The surface that this nanobody covers is mostly β-sheet, and it is mixed in character. Greasy side chains lie among charged ones, with arginines and glutamates close together. A binder here has to bury oily groups and also place its charges carefully. The target is a polyketide cyclase / dehydrase and lipid transport protein from Arthrobacter, and the sequence shown may be only one of its domains. Everything in this talk, structures and outcomes alike, was computed; nothing was measured at the bench.

Target: MLTETREWRCTSSARDVWRVIDAYGSSGIATPGGRGKSYWCIESVEPGKSLLLRAGHLRQGRLWLELSLADLGGECVCRQRVIFLPHHDRSARFHWARLLPFRRSVLRGVGERLNRSVHTPTERRP

Starting nanobody: EVQLVESGGGVVQPGGSLRLSCAASGSTGDFYDMAWYRQAPGKQRELVALILDTGSTISADSVKGRFTISRVNAKDTVYLQMNSLRPEDTALYYCYMKVFGKPSPKNYWGQGTLVTVSS

Structure prediction before any mutation:
């Protein structure tokens, strides 16, 4: 399992940030090859806490995007995770590296949308 | 350092049930994912079920509706409830943990517990 994680500290409450996430859902999230929102399916939702999206068919493995919130009272941390399960361990890092332009685009685009919808300083974590 | 200890494997008839458990000991940090993998003879290791630090779960298509992963955070323990077991589920089952932290995430594997489904 290969992952990449970004975090944003939001000056708005988890409830307010969740309204932004819920209102947009998977809409406007970048896809491999730029095919639009029909590529992402909802895998699960925990209202006010997390949204897990599954990518459509990918030959090299399975791919998810998770958006989650940690409540800090009046503020929150928003986290994005890209999760890749390769079909074959031997080629896993090669396919993960080939996804780098996509991973950067998704993480940047979702992070910017949240920043535009709520007042936040941006914080990144490895 | 984290150590993972699996238990609950054994021999069961087709259609039977087993519950695997995995206890984590040592410094687990604040954020971790847990999973069960399995490896049958002559096959590569495959994901069975994954539970994310958020509590969200992902299962292999071959086990959906039959296997359920769960976690008790206060005990750093993950379970795999296996129902409607089939001969094809015979494998060595491994507990896996991914711990987030600097400078990089750390991955831990258990020793494995054997599940045999046979008449």
């Amino acid at each position: 399992m290969l992952t990449e994680t970004r975090e944003w500290r939001c000056t708005s409450s988890a409830r307010d940030v969740w309204r932004v996430i819920d209102a947009y859902g998977s809409s406007g999230i970048a896809t491999p090859g730029g095919r639009g929102k029909s590529y992402w399916c909802i895998e699960s939702v925990e209202p006010g806490k997390s949204l897990l999206l599954r990518a459509g068919h990918l030959r090299q493995g399975r791919l998810w995007l998770e958006l989650s919130l940690a409540d800090l009272g009046g503020e929150c941390v928003c986290r994005q995770r890209v999760i890749f399960l390769p079909h074959h361990d031997r080629s896993a890092r090669f396919h993960w590296a080939r996804l780098l332009p996509f991973r950067r685009s998704v993480l940047r685009g979702v992070g910017e949308r949240l920043n535009r919808s709520v007042h936040t300083p941006t914080e990144r974590r490895p | 350092e984290v150590q993972l200890v699996e238990s609950g494997g054994g021999v069961v008839q087709p259609g039977g049930s087993l519950r695997l458990s995995c206890a984590a000991s040592g410094s687990t940090g604040d954020f971790y994912d847990m999973a069960w993998y399995r490896q049958a003879p002559g096959k590569q290791r495959e994901l069975v079920a994954l539970i994310l630090d958020t509590g969200s779960t992902i299962s292999a298509d071959s086990v959906k509706g039959r296997f359920t992963i769960s976690r008790v955070n206060a005990k750093d323990t993950v379970y795999l409830q296996m129902n409607s077991l089939r001969p094809e589920d015979t494998a060595l089952y491994y507990c896996y943990m991914k711990v987030f932290g600097k400078p990089s995430p750390k991955n831990y594997w258990g020793q494995g517990t054997l599940v045999t489904v046979s008449s």

Numbering ran sequentially along each chain as shown, not by an antibody scheme.

In the starting model, the binder's D33 in CDR1 touched the target's M1 and formed a salt bridge with its R81. In CDR2, D53 paired with the target's R79 and R81, although it also sat near the like-charged E66. Its neighbour T54 hydrogen-bonded to E66. The binder's L50 met M1, its L52 met I83, and its I58 lay against the target's L52 and W64. From CDR3, K98 hydrogen-bonded to T3 and F100 lay on R81. This was the first parent.

## F31V+K98V

The binder bearing F31V+K98V was predicted to underperform the parent, which was kept. F31, in CDR1, had only grazed the target's R79, and V31 did the same. K98, in CDR3, had hydrogen-bonded to T3, whereas V98 made just a faint contact with M1. Valine's side chain cannot form hydrogen bonds, which may be the reason, but the two changes were made together and neither can be blamed alone.

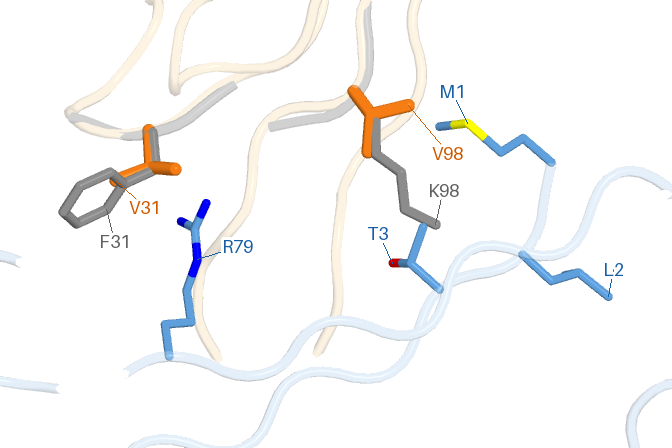
F31V and K98V near the target's M1, L2, T3 and R79, with old side chains in gray, new ones in orange and target residues in blue. In every panel, a dashed line is a polar contact in that particular model; some don't hold up in repeat predictions, and the text doesn't count them.

## L52F+T54I+S56K

The effect of L52F+T54I+S56K on target engagement was a large predicted reduction, so the parent stayed. All three positions are in CDR2. L52 had rested on the target's I83, T54 had hydrogen-bonded to E66, and S56 had made light contact with S44, S50, L52 and E66. The modelling gave no trustworthy complex for this variant, so its new contacts cannot be read. Isoleucine cannot replace threonine's hydrogen bond, which is one plausible cost among three changes.

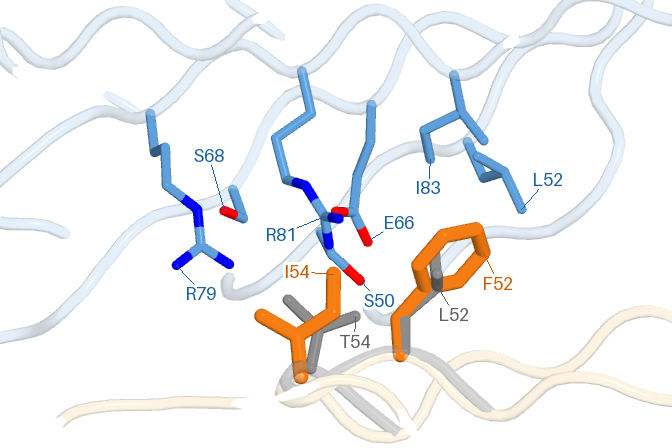
L52F and T54I, laid onto the earlier design's pose, near the target's S50, L52, E66, S68, R79, R81 and I83.

## Y96P

Introducing Y96P was predicted to lower binding to the target greatly, and the parent was retained. Y96, in CDR3, had only brushed the target's M1, and the variant had no reliable pose to compare. So slight a contact does not explain so large a drop. Losing the aromatic ring may have contributed, but that is a guess.

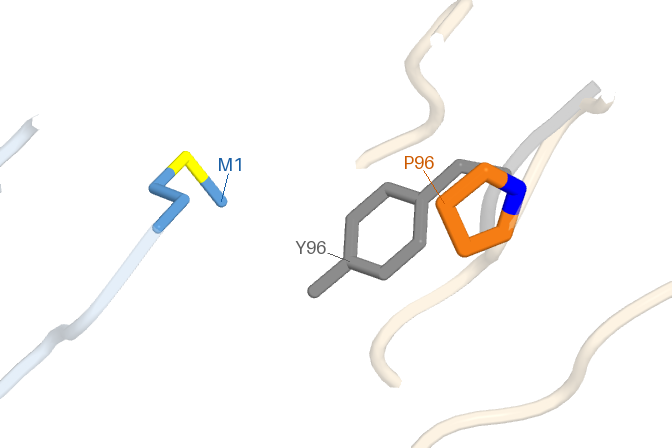
Y96P beside the target's M1.

## T54H

The interface of T54H was predicted to be far worse than the parent's, and the change was dropped. This was a single change in CDR2, at the threonine that touched and hydrogen-bonded to the target's E66. Histidine can also hydrogen-bond, so polarity alone does not account for the result. It is bulkier than threonine, and size may have been the problem. With no dependable pose, that remains an inference.

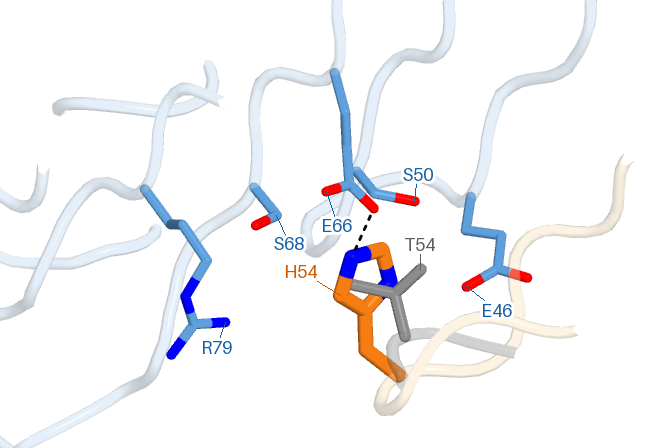
T54H near the target's E46, S50, E66, S68 and R79.

## F31Y+D33E+I58L

What F31Y+D33E+I58L did to predicted binding, relative to the parent, was reduce it severely, and the parent stood. The first two changes were in CDR1 and the third in CDR2. D33 had held its salt bridge with the target's R81, and I58 had sat against L52 and W64 of the target. Glutamate keeps the negative charge but is longer, and leucine keeps the greasy character in another shape. No usable pose emerged, and the trio cannot be untangled from this variant alone.

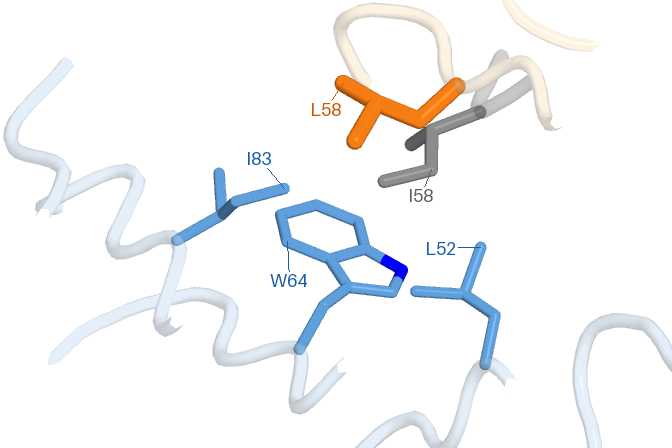
I58L, one of the three changes, near the target's L52, W64 and I83.

## L52I

The binder bearing L52I was predicted to fall far short of the parent, which was carried on. The binder's L52, in CDR2, had lain against the target's I83. Isoleucine is just as greasy and about the same size, but it branches differently. The likeliest reading is that this spot is sensitive to side-chain shape, though no confident model was available to show how.

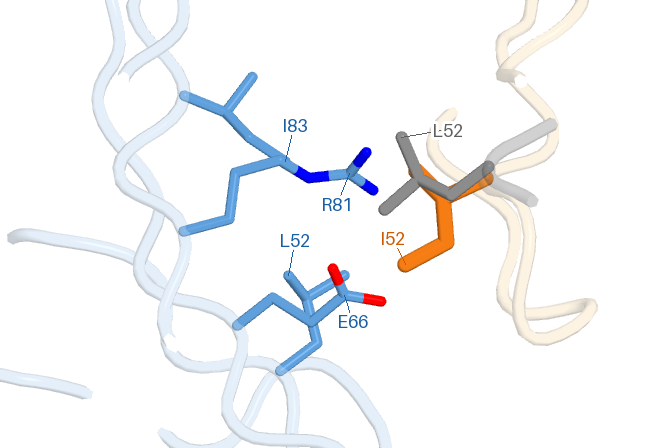
L52I near the target's L52, E66, R81 and I83.

## I58A+S59I+Y96A

The effect of I58A+S59I+Y96A on target engagement was again a large predicted reduction, and the parent did not change. In CDR2, I58 had covered the target's L52 and W64, while S59 had only skimmed R62. In CDR3, Y96 had lightly met M1. Alanine is much smaller than isoleucine, so lost greasy contact is a reasonable suspicion, but three changes came at once and the pose was unreliable.

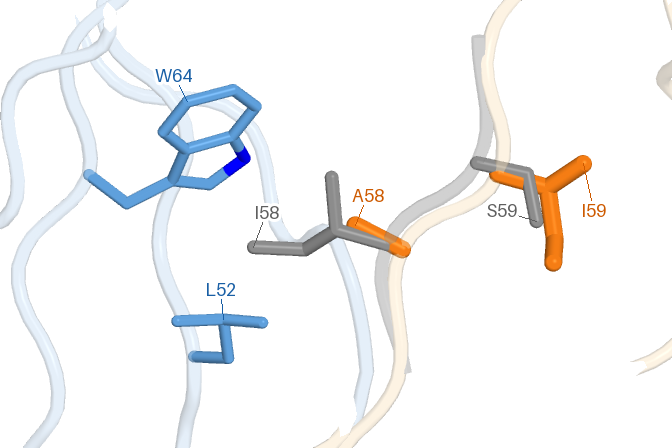
I58A and S59I, laid onto the earlier design's pose, near the target's L52 and W64.

## I58L

Introducing I58L by itself was predicted to lower binding to the target greatly, so I58 remained in the parent. This isolated one member of the earlier trio and showed that it was costly alone. The side chain facing the target's L52 and W64 stayed greasy and similar in size, so shape is the likely issue. The variant's own contacts could not be trusted.

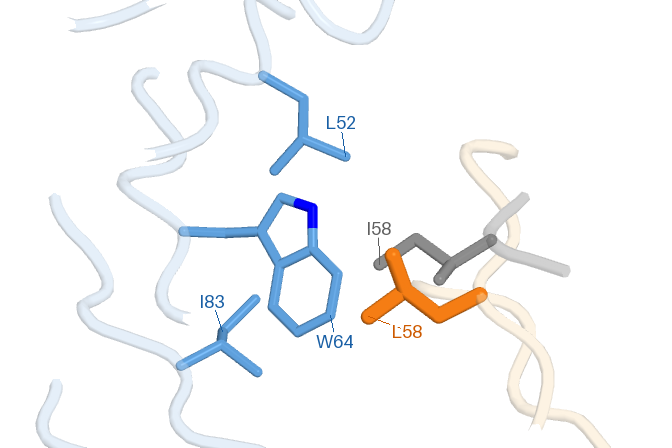
I58L near the target's L52, W64 and I83.

## D30G+S56M+N107D

The interface of D30G+S56M+N107D was predicted to be better than the parent's, and this variant became the new parent. D30 in CDR1 and N107 in CDR3 had no steady target contact before or after. In CDR2, S56 had touched the target lightly, while M56 spread over S44, V45, S50, L51 and L52. Methionine's long, greasy side chain suits that patch, which may explain the gain, although the three changes were never separated. The backbone of S59 also gained a hydrogen bond to the target's R62, while K98 lost its bond to T3.

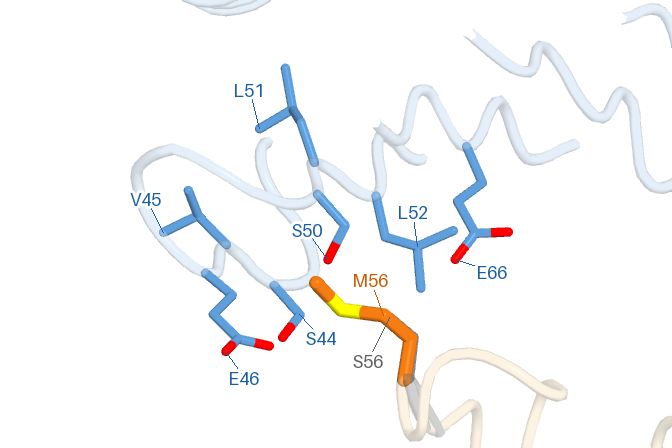
S56M near the target's S44, V45, E46, S50, L51, L52 and E66.

## L50G+S59R

What L50G+S59R did to predicted binding, relative to the new parent, was reduce it severely, and neither change was kept. L50, in CDR2, had covered the target's M1, and glycine has no side chain to do that. S59R also placed a positive charge where the parent's backbone had been bonded to the positively charged R62. Either could have hurt, and without a firm pose they cannot be ranked.

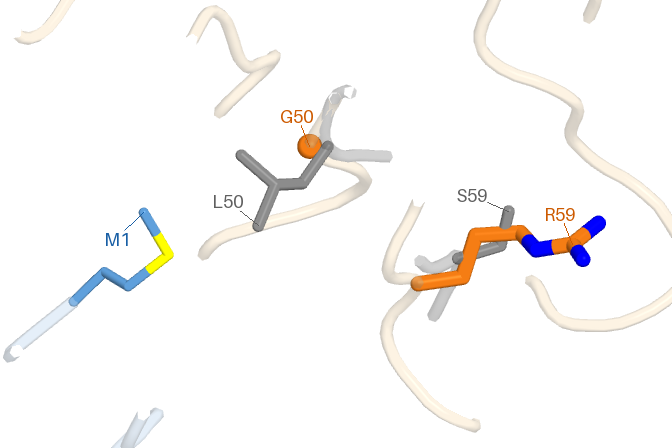
L50G and S59R, with the target's M1 drawn.

## M56T

The binder bearing M56T was predicted to fall well below the parent, so M56 stayed. This single change replaced the methionine that lay across the target's S44, V45, S50, L51 and L52. Threonine is shorter and more polar, so it probably could not cover the same greasy patch. The new pose was too uncertain to confirm this.

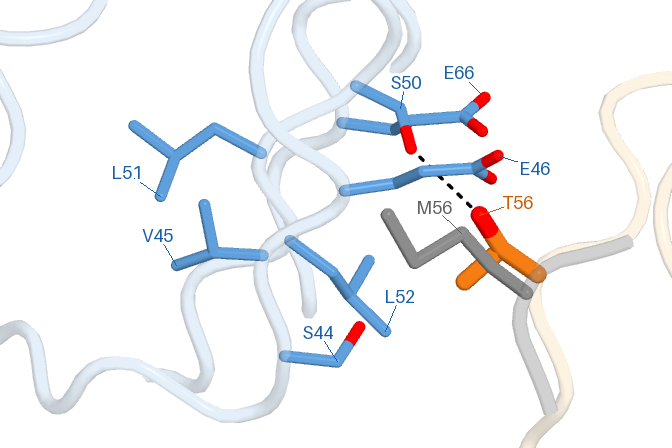
M56T near the target's S44, V45, E46, S50, L51, L52 and E66.

## G29F+T57I

The effect of G29F+T57I on target engagement was a predicted improvement, and the pair entered the parent. The contacts do not explain why. F29, in CDR1, had no steady contact with the target, just like G29. I57, in CDR2, only grazed the target's L52, as T57 had. The S59 backbone even lost its hydrogen bond to R62. Credit for the gain stays shared and unexplained.

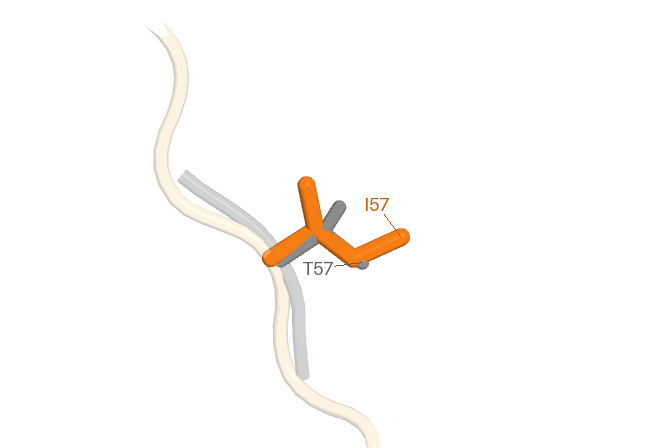
T57I in CDR2, with no target residue close enough to be drawn.

## F100Y

Introducing F100Y was predicted to raise binding to the target, and Y100 joined the parent. F100, in CDR3, had lain on the target's R81. Y100 kept that contact, hydrogen-bonded to R81 and also reached T3. Tyrosine keeps the aromatic ring and adds a polar hydroxyl, which probably suits this arginine. Around it, F31 settled on R79, Y96 on M1 and K98 on T3, while T54 lost some of its contact with E66.

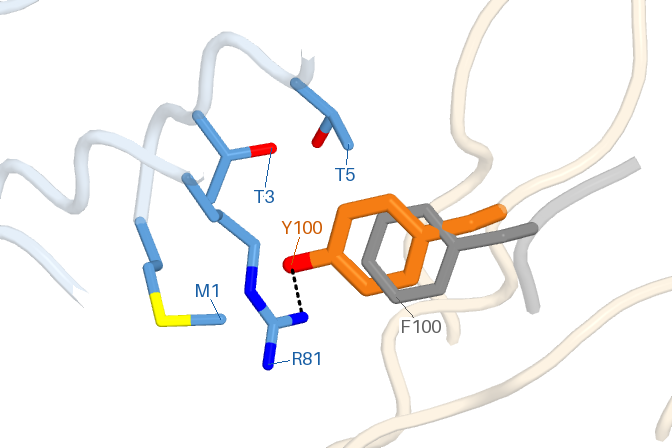
F100Y near the target's M1, T3, T5 and R81.

## F31K

The interface of F31K was predicted to be about equal to the parent's, so the parent was left as it was. The CDR1 phenylalanine had rested on the target's R79, and lysine put a second positive charge beside it. D33 lost its salt bridge with R81, and Y100 lost its hydrogen bond there, while T54 regained contact with E66. These shifts may have roughly offset one another.

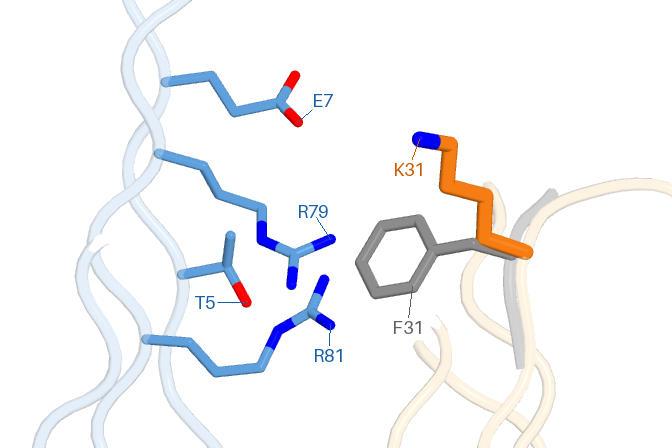
F31K near the target's T5, E7, R79 and R81.

## F31D+D33S+Y100L

What F31D+D33S+Y100L did to predicted binding, relative to the parent, was reduce it severely, and the parent held. D31 did gain a salt bridge with the target's R79. But S33 had no steady contact where D33 had met M1 and R81, and L100 only skimmed R81, without tyrosine's hydrogen bond. The new charge pair apparently did not make up for those losses, though the share of each change is unknown.

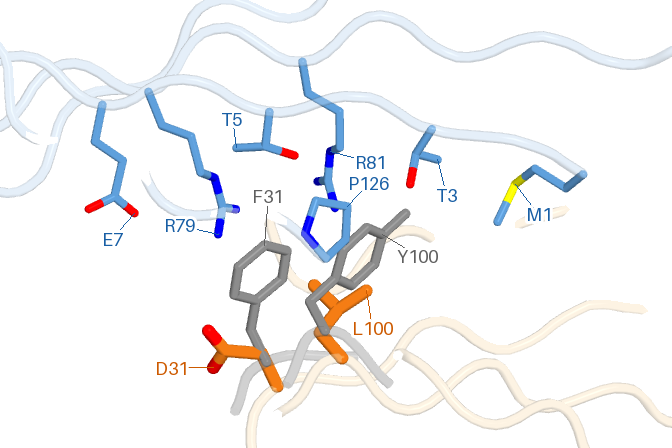
F31D and Y100L near the target's M1, T3, T5, E7, R79, R81 and P126.

## M56S+I58Y

The binder bearing M56S+I58Y was predicted to do far worse than the parent, and it was not adopted. In CDR2, M56 had covered the target's S44, V45, E46, S50 and L52, while S56 had no steady contact. I58 had sat on L52 and W64, but Y58 met E7 and V77 and hydrogen-bonded to E7. The whole binding pose had moved. Tyrosine's larger, more polar side chain may not have suited the old site, but the two changes cannot be separated.

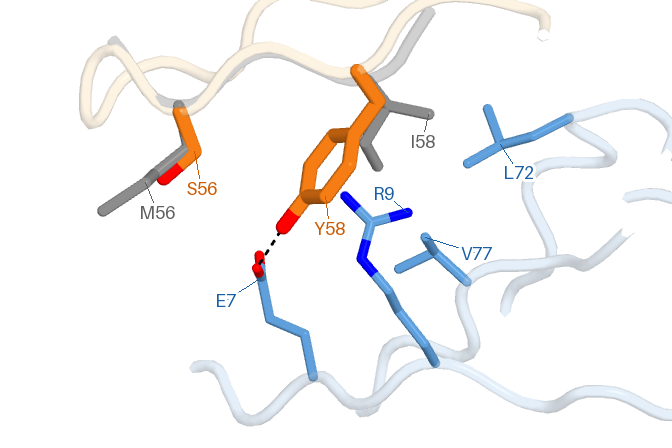
M56S and I58Y, with the old binder laid onto the new pose, near the target's E7, R9, L72 and V77.

## Where the design ended

The best design overall was the F100Y variant, which also carried D30G, S56M, N107D, G29F and T57I. It was predicted to be far better than the starting nanobody, with a confidently modelled interface.

Final nanobody: EVQLVESGGGVVQPGGSLRLSCAASGSTFGFYDMAWYRQAPGKQRELVALILDTGMIISADSVKGRFTISRVNAKDTVYLQMNSLRPEDTALYYCYMKVYGKPSPKDYWGQGTLVTVSS

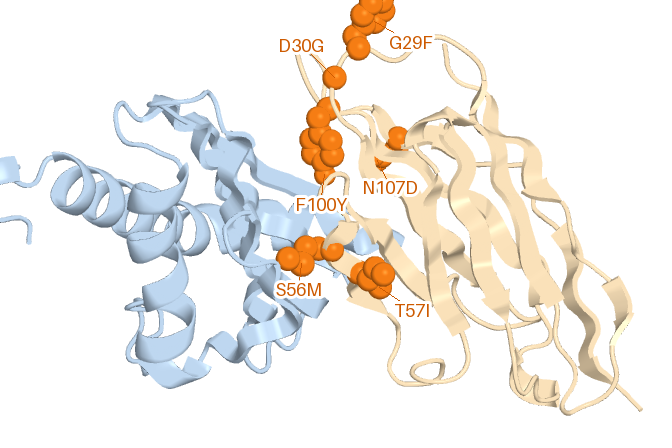
The whole final complex, with the target in pale blue, the binder in pale orange and the side chains that differ from the start as orange spheres.

## What this target wants from a binder

The predictions favor a greasy CDR2 with exact shapes. L52 against the target's I83, and I58 against its L52 and W64, each lost heavily to a close relative when changed alone. Position 56 favors a long, uncharged, greasy side chain: M56T failed alone, and serine and lysine fared badly in combinations. At 54, a small threonine near E66 is favored over histidine. L50 on M1 looks useful, but was tested only alongside S59R.

Around the target's R79 and R81, negative charge and aromatic rings are favored. Y100 is the clearest case, since it improved on phenylalanine by itself. D33 probably matters, though it was never changed alone, and D53 was never tested. Position 31 is more forgiving, as lysine matched phenylalanine there. Y96 should stay, because proline alone was costly, even if the contacts do not say why. K98 is a more tentative choice, since its loss was tested only with F31V.

What to avoid, on these predictions, is bulk beside E66, short or polar side chains on the patch under M56, and trading Y100 and D33 away for a new salt bridge at R79.